# Variants of a minibinder against a Bacillales glutaredoxin family protein

The target was a glutaredoxin family protein from Bacillales.

Target sequence: MENKKITVYFSDYCGHCANLKAWLTKKGVPFKAINTENPEVTKELKKRGVTAVPFTIIEDELTGEKDEIIGFNQKKFENICF

Starting binder sequence: SSEEEESLTSKELVELMKKKAEEAGVSIEELKEIAETDEEKDVAIMMDNYFNGPGPSPDGAIPLVPKETILRAWKKFKKYIKARAQ

In silico complex, binder last:
């Protein structure tokens, strides 16, 4: 956990996004949130083939390994972060 | 009205769409039913999630919906809503 950098791409009108952010906050997990209202962000995500939110990148700062999660899947987050 | 709508944020536009639908007695489920294109369906799904809360979803996700997609779907939904407003 301590060595993970978490970035969450979200929309203001996304209930699943709100749930994910609330869950991370309740767990005391720090994360960076990027609002997809910015059209440059949306263009970047589409270029990566990402068509859904929330979209989360979890980077292991020790190894440089990255995991990508589409949606809020609590078990997937627990397996990677905890 | 279309230039004014283009100046709104995505959130403001979605709120406007919901307000207009409610005034005409048009539910989000009805918008889902009349949606024909993938973009229109994506917008209706997003609105359902935002206003009615995240329902059961195996993915826990909604489509990424840019403002231009919302504006295009609104053209279809606005026409339908105006026809229902009497």
């Amino acid at each position: 956990m301590e060595n993970k950098k978490i970035t969450v791409y979200f929309s203001d009108y996304c209930g699943h996004c709100a749930n994910l952010k609330a869950w991370l906050t309740k767990k005391g997990v720090p994360f960076k949130a990027i609002n997809t209202e910015n059209p440059e962000v949306t263009k970047e995500l589409k270029k990566r083939g990402v068509t859904a939110v929330p979209f989360t990148i979890i980077e292991d700062e020790l190894t440089g390994e990255k995991d990508e999660i589409i949606g809020f899947n609590q078990k997937k987050f627990e397996n990677i972060c905890f | 009205s279309s230039e004014e709508e283009e100046s709104l944020t995505s959130k403001e536009l979605v709120e406007l769409m919901k307000k207009k639908a409610e005034e005409a007695g048009v539910s989000i489920e009805e918008l889902k039913e009349i949606a024909e294109t993938d973009e229109e369906k994506d917008v209706a799904i997003m609105m359902d999630n935002y206003f009615n809360g995240p329902g059961p979803s195996p993915d826990g996700a909604i489509p990424l919906v840019p403002k231009e997609t919302i504006l295009r779907a609104w053209k279809k939904f606005k026409k339908y809503i105006k026809a229902r407003a009497q």

All structures and outcomes described here were computed rather than measured, and real binding may differ.

## K11E + Y50F + L64P

In the starting binder, K11 grazed target D12 and Y13, and Y50 rested against Y13. Loop residue L64 lay among target T36, T42, L45, T51 and A52, with a backbone hydrogen bond to T51. Incorporating K11E + Y50F + L64P was predicted to reduce affinity greatly.

No reliable bound arrangement emerged. Proline lacks a backbone NH and may have disrupted the pairing with target T51, although its effect was not isolated.

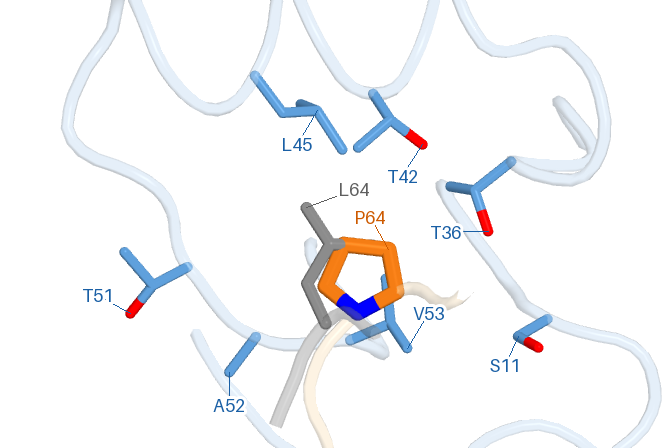
L64P near target T36, L45 and T51, with the old side chain gray, the new one orange and target residues blue. The close-ups each come from a single predicted structure, whose polar contacts are dashed; the text counts only contacts that most of the models share.

## M46E + D59V

Binder M46, in helix 4, lay against target Y13, while loop residue D59 skimmed target I70, G71 and F72. With M46E + D59V, the binder was expected to bind less strongly than the starting design, still the current lead.

E46 kept the contact with target Y13 and hydrogen-bonded to it, and V59 paired with the backbone of target F72. The cost of partly burying a charge may have outweighed these bonds.

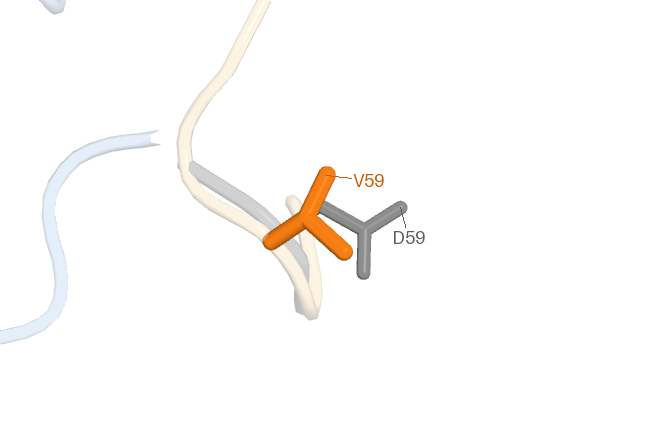
The D59V change, with no target residue near enough to be drawn.

## A61L + I62V + L64R

In the binder loop, A61 made only glancing contacts, I62 touched target C14 and V53, and L64 occupied the pocket around target L45. Carrying A61L + I62V + L64R, the modelled complex appeared less stable than the current lead.

L61 reached target A52, but V62 lost side-chain contact with V53. R64 bonded to the backbone of target V50 while giving up T36 and T42. Poorer nonpolar fit at positions 62 and 64 was a plausible cause.

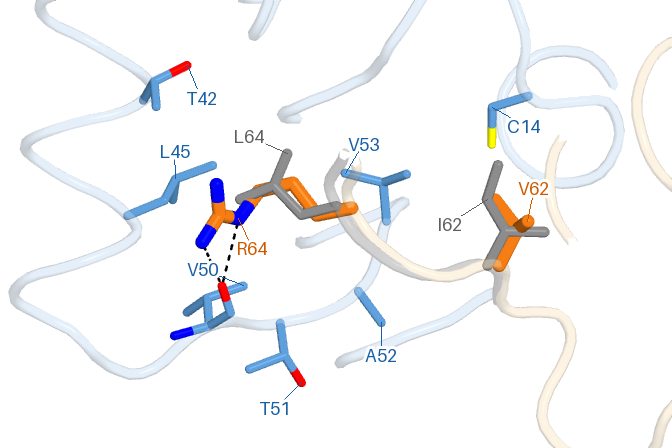
L64R and I62V with target C14, L45, V50 and V53.

## M46L + I70V

Binder M46 contacted target Y13, which binder I70 in helix 5 only brushed. Where M46L + I70V was made, predicted affinity was roughly preserved, and the current lead was retained.

L46 still met target Y13, whereas V70 had no lasting contact. Binder I62 and L64 added contacts with target Y13 and V53, respectively. Leucine seemed an adequate nonpolar substitute for methionine.

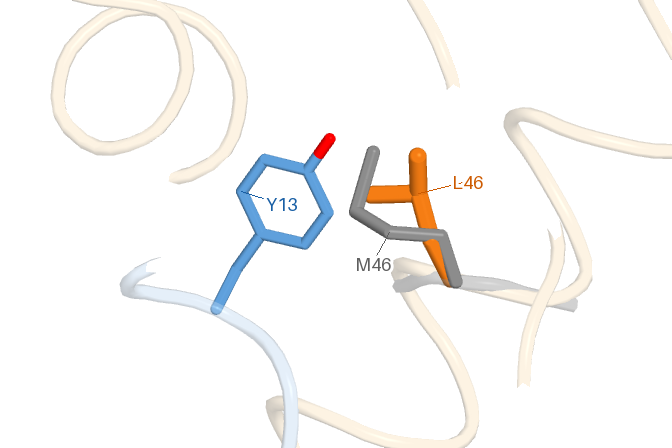
M46L beside target Y13.

## Y50F + D59N

Binder Y50, in helix 4, leaned on target Y13, and D59 sat loosely by target I70, G71 and F72. Per the model, Y50F + D59N probably enhanced recognition of the target, and this variant became the current lead.

Both new residues kept the old contacts, while binder I62 gained target Y13 and L64 gained target V53. Removing a hydroxyl and a charge may have made the interface easier to bury, but neither change could be credited alone.

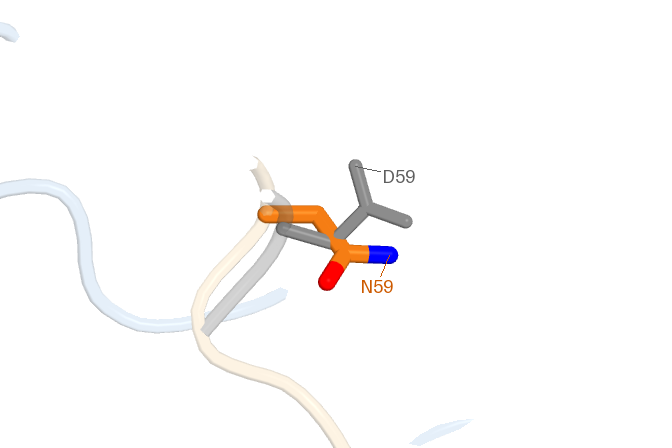
The D59N change, with no target residue within drawing distance.

## M46Q + N49V + I62G

Binder M46 touched target Y13, N49 in the same helix hydrogen-bonded to the backbone of target G15, and I62 nestled against target Y13, C14 and V53. Incorporating M46Q + N49V + I62G was predicted to reduce affinity.

Q46 stayed on target Y13, but V49 lost the hydrogen bond and G62 kept only its backbone pairing with target V53. Either loss could have contributed.

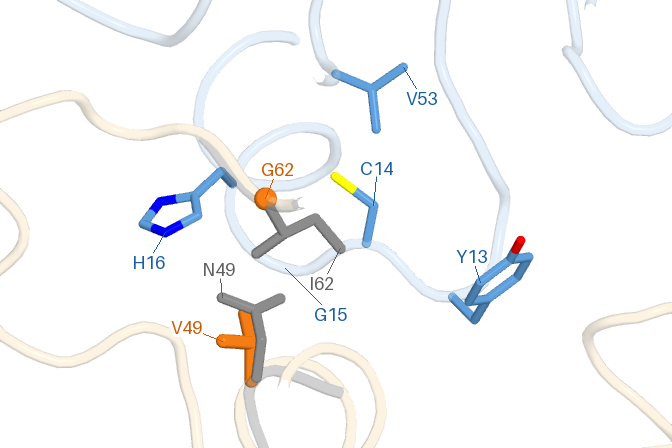
I62G and N49V with target Y13, C14, G15 and V53.

## F50I + P58V + L64M

Binder F50 met target Y13, loop residue P58 grazed target N73, and L64 filled its pocket. With F50I + P58V + L64M, the binder was expected to bind much less strongly.

I50 still touched target Y13, V58 made no stable contact, and M64 additionally reached target T42 and K46. Binder I62 lost its packing against target V53. That shift and the missing aromatic ring at position 50 may have mattered more than methionine's reach.

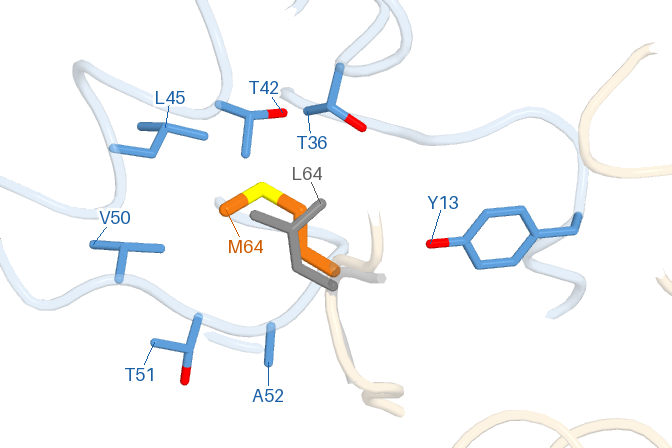
L64M among target T36, T42, L45 and A52.

## G60N + K82E

Binder loop residue G60 paired with the backbone of target F72, while K82 in helix 5 had no persistent target contact. Carrying G60N + K82E, the modelled complex appeared less stable than the current lead.

N60 kept the pairing, lay against target H16 and F72, and added a side-chain bond to the F72 backbone. E82 remained unengaged, and binder L64 lost target V53. These contacts did not clearly explain the decline.

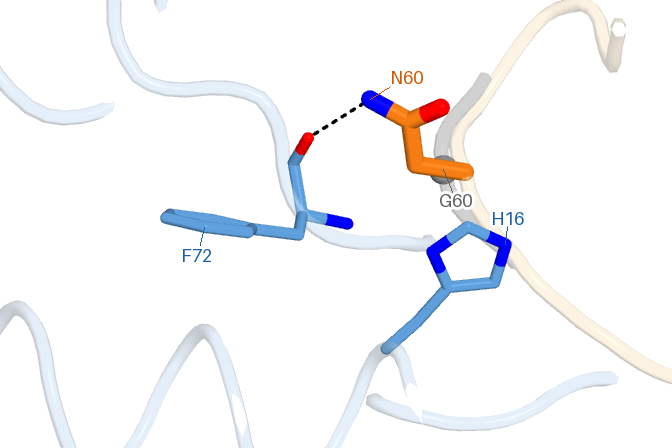
G60N beside target H16 and F72.

## N49V + G60L

Binder N49 and G60 hydrogen-bonded to the target backbone at G15 and F72, respectively. Where N49V + G60L was made, predicted affinity slipped.

L60 preserved the backbone pairing and touched target H16, which V49 only skimmed. Valine's side chain cannot hydrogen-bond, so losing the link to target G15 was a likely contributor.

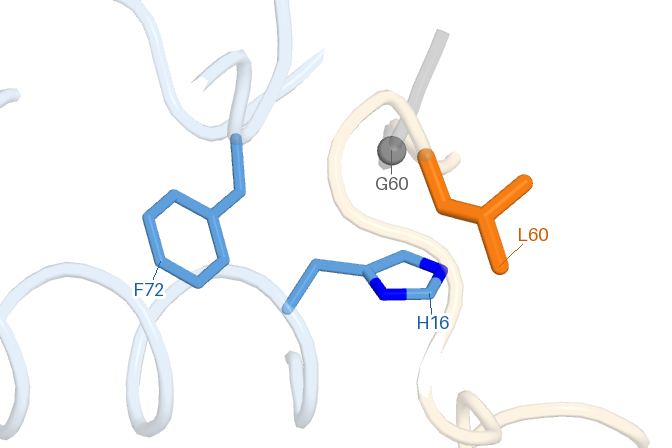
G60L beside target H16 and F72.

## K11Y + G55Q + L64F

Binder K11, in helix 2, contacted target D12, loop residue G55 brushed target H16, and L64 sat in its pocket. Per the model, K11Y + G55Q + L64F probably enhanced recognition, and all three changes were carried forward.

Y11 spanned target D12 and Y13, F64 added target T42, and Q55 remained peripheral. Binder P66 also reached T42, and binder E68 formed a salt bridge with target K46. Broader aromatic packing may have helped.

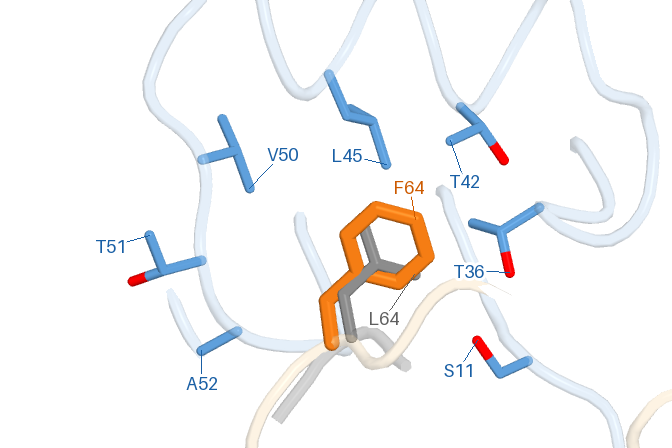
L64F among target T36, T42, L45 and T51.

## N49D + G60N + F64L

In the current lead, N49 only grazed target Y13, G15 and H16, G60 paired with target F72, and F64 held the pocket. Incorporating N49D + G60N + F64L was predicted to boost affinity, and the variant became the current lead.

D49 bonded to the backbone of target G15, N60 engaged target H16 and F72, and the backbone of binder Q55 bonded to H16. L64 gave up target T42, and the salt bridge from binder E68 disappeared. Aspartate may suit the start of the target helix at G15, since exposed NH groups at such sites favor a negative charge. G60N had earlier appeared in a weaker variant, so its own contribution remained uncertain.

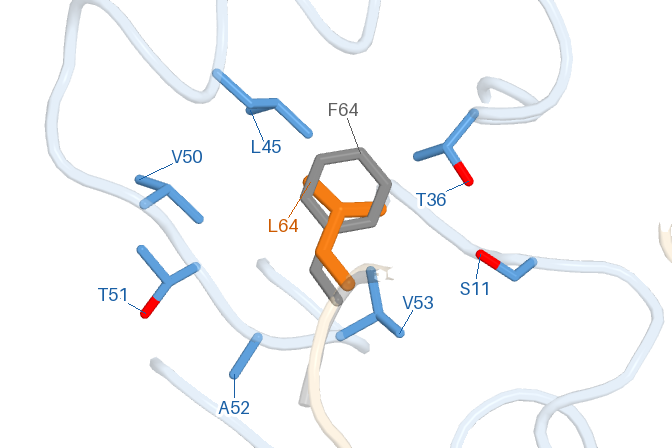
F64L among target T36, L45, T51 and V53.

## M46F + P54D + I62Q

Binder M46 touched target Y13, loop residue P54 covered target G15 and H16, and I62 met target Y13, C14 and V53. With M46F + P54D + I62Q, the binder was expected to bind far less strongly.

F46 and D54 both disengaged. Q62 bonded to the backbone of target Y13 but packed only against C14, and binder S10 lost target Y13 and E37. Nonpolar contact had apparently eroded at several sites together.

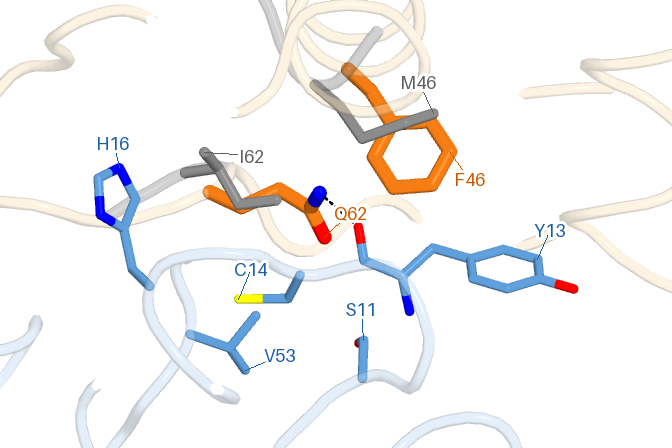
I62Q and M46F with target Y13, C14 and V53.

## Y11K + N60G + I62T

Binder Y11 lay across target D12 and Y13, N60 against target H16 and F72, and I62 against target Y13, C14 and V53. Carrying Y11K + N60G + I62T, the modelled complex appeared much less stable than the current lead.

The backbone pairings at positions 60 and 62 survived, but K11 packed only against target D12 and T62 only against target C14. Backbone bonds seemed insufficient without the surrounding side-chain contacts.

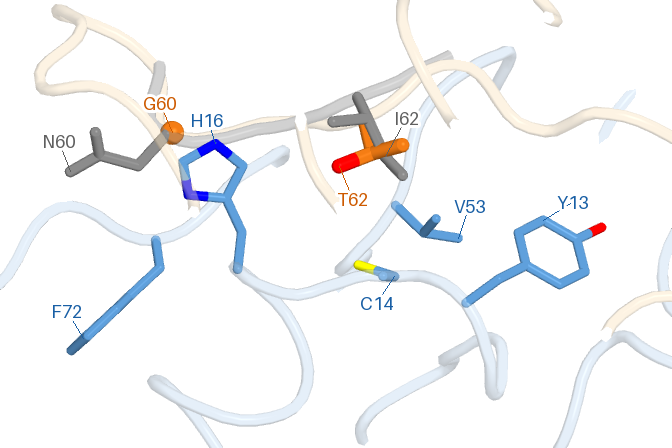
I62T and N60G with target C14, H16, V53 and F72.

## Y11N + D49Y + A61W

Binder Y11 covered target D12 and Y13, D49 bonded to target G15, and A61 lay lightly near target A52 and V53. Per the model, Y11N + D49Y + A61W probably impaired recognition severely.

N11 merely brushed target Y13. Y49 kept a bond to target G15 and pressed against C14 through H16, while W61 reached target A52 and I70. Binder P54 and Q55 lost contacts with G15 and H16, respectively, suggesting that the added bulk displaced the loop.

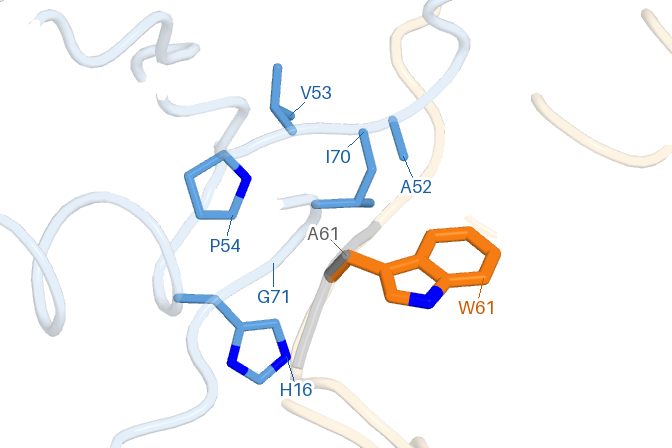
A61W near target A52, V53 and I70.

## N59E + N60Q + L64S

Binder N59 and N60 both paired with the backbone of target F72, and L64 occupied its pocket. Where N59E + N60Q + L64S was made, predicted affinity fell sharply.

The binder could not be placed on the target with confidence. Serine was probably too small and polar for the pocket, though the other changes may have contributed.

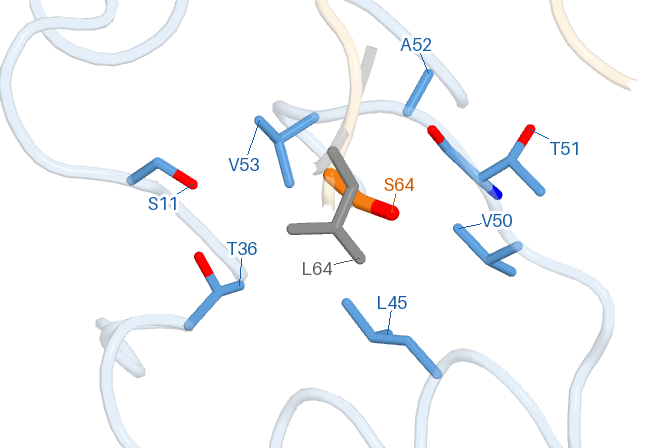
L64S among target T36, L45, A52 and V53.

## D49H + P66Q

Binder D49 bonded to the backbone of target G15, and loop residue P66 rested on target T42. Incorporating D49H + P66Q was predicted to reduce affinity greatly.

H49 contacted target C14 through H16 and bonded to the G15 and H16 backbone, while Q66 kept target T42. However, binder Y11 lost target Y13, and binder P54 lost target H16. A ring at position 49 may again have crowded its neighbors, and removing proline may have loosened the loop.

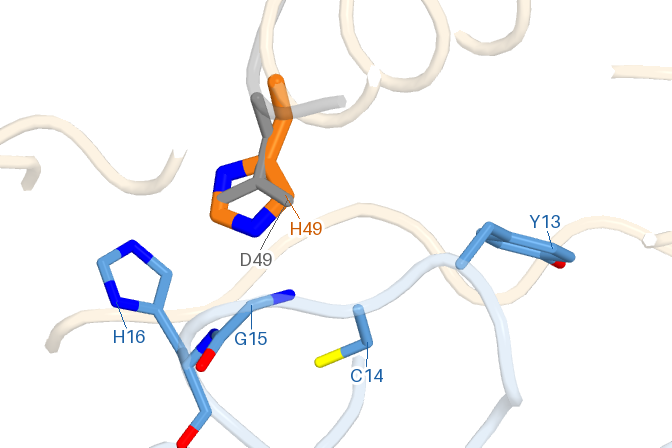
D49H with target C14, G15 and H16.

## S10V + N59M

Binder S10, in helix 2, touched target Y13 and bonded to target E37 through both backbone and side chain, while N59 paired with target F72. With S10V + N59M, the binder was expected to bind less strongly.

V10 contacted both partners but kept only the backbone bond, and M59 added target I70. Binder V65 lost its backbone bond to target Y13. The added nonpolar contact apparently did not repay the lost hydrogen bonds.

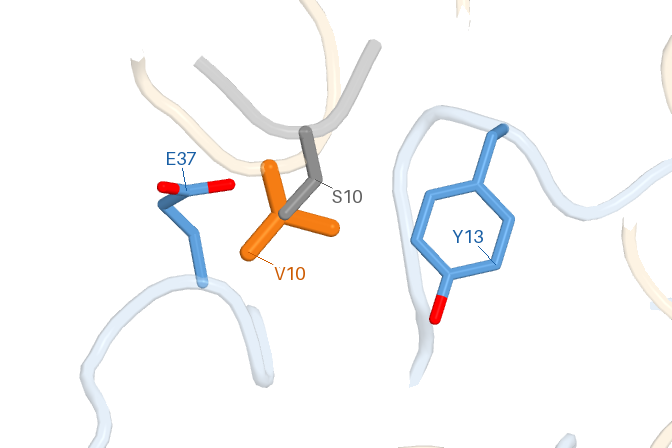
S10V with target Y13 and E37.

## F50Q + A61V + L64I

Binder F50 lay on target Y13, A61 made only light contacts, and L64 reached target L45 in the pocket. Carrying F50Q + A61V + L64I, the modelled complex appeared far less stable than the current lead.

V61 met target A52, V53 and I70, but Q50 disengaged and I64 exchanged target L45 for T42. Binder D49 and P54 both lost target G15. Losing the aromatic contact and adding β-branched loop residues may have shifted the binder's seating.

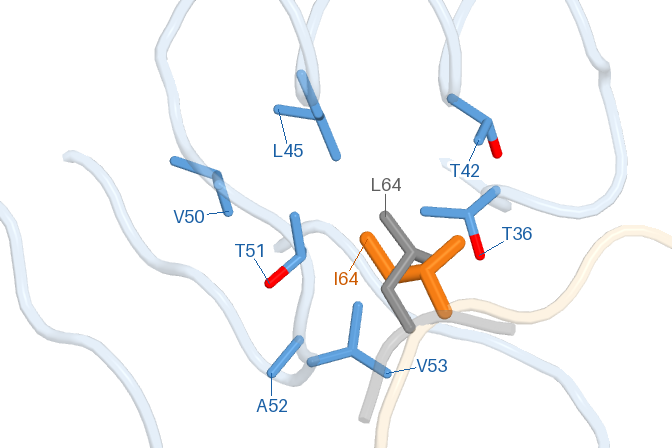
L64I among target T36, T42, L45 and V53.

## S10E + D49N + I62Q

Binder S10 bonded to target E37, D49 bonded to target G15, and I62 lay against target Y13, C14 and V53. Where S10E + D49N + I62Q was made, predicted affinity dropped steeply.

E10 lost the bonds to target E37 and placed a like charge beside it. N49 disengaged, as did binder P54, and Q62 bonded to the backbone of target Y13 but lost packing against V53. Charge repulsion and weaker anchoring probably acted together.

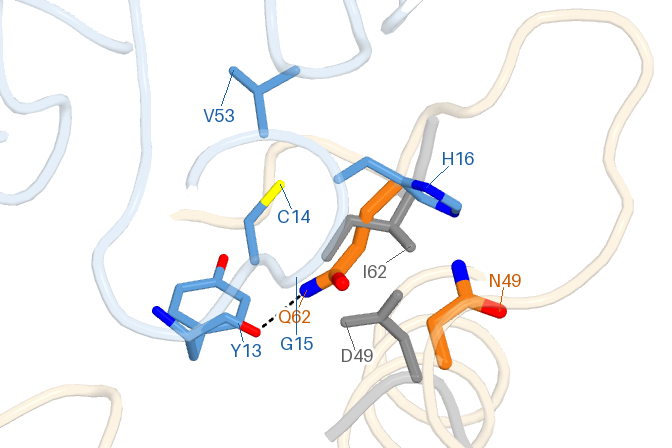
I62Q and D49N with target Y13, C14, G15 and V53.

## Final design and preferences of the target

The best design was the variant produced by N49D + G60N + F64L. It differed from the start by K11Y + N49D + Y50F + G55Q + D59N + G60N and was predicted to bind far better, with a confidently modelled interface.

Final binder sequence: SSEEEESLTSYELVELMKKKAEEAGVSIEELKEIAETDEEKDVAIMMDDFFNGPQPSPNNAIPLVPKETILRAWKKFKKYIKARAQ

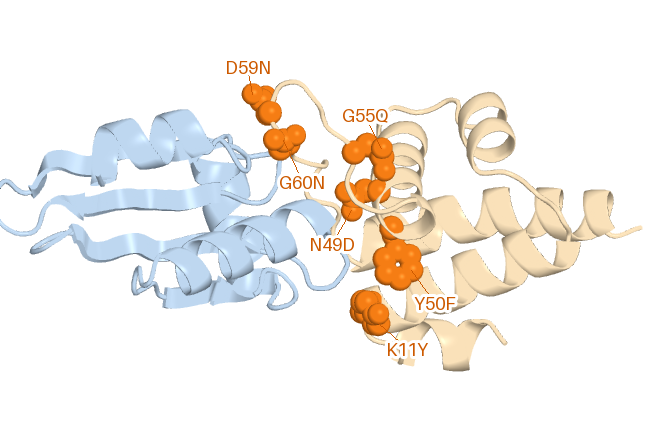
The final complex, with the target pale blue, the binder pale orange and side chains that differ from the start as orange spheres.

The predictions favored a binder loop that paired its backbone with target F72, V53 and T51 through positions 59 and 60, 62, and 64, respectively. Isoleucine was preferred at 62, against target Y13, C14 and V53, and leucine or phenylalanine at 64, in the pocket by target L45. Asparagines at 59 and 60 and a small alanine at 61 completed the best loop.

Around target Y13, the predictions favored aromatic residues at binder positions 11 and 50, with methionine or leucine at 46. Compact hydrogen-bonding residues suited the polar sites, with serine at 10 facing target E37 and aspartate at 49 facing the backbone of target G15, beside binder P54.

Most changes were tested only in combination, but the predictions argued against smaller or polar residues at 62, proline, serine or arginine at 64, larger residues at 61, valine or rings at 49, and a negative charge at 10. Added contacts seldom helped when they came at the expense of these anchors.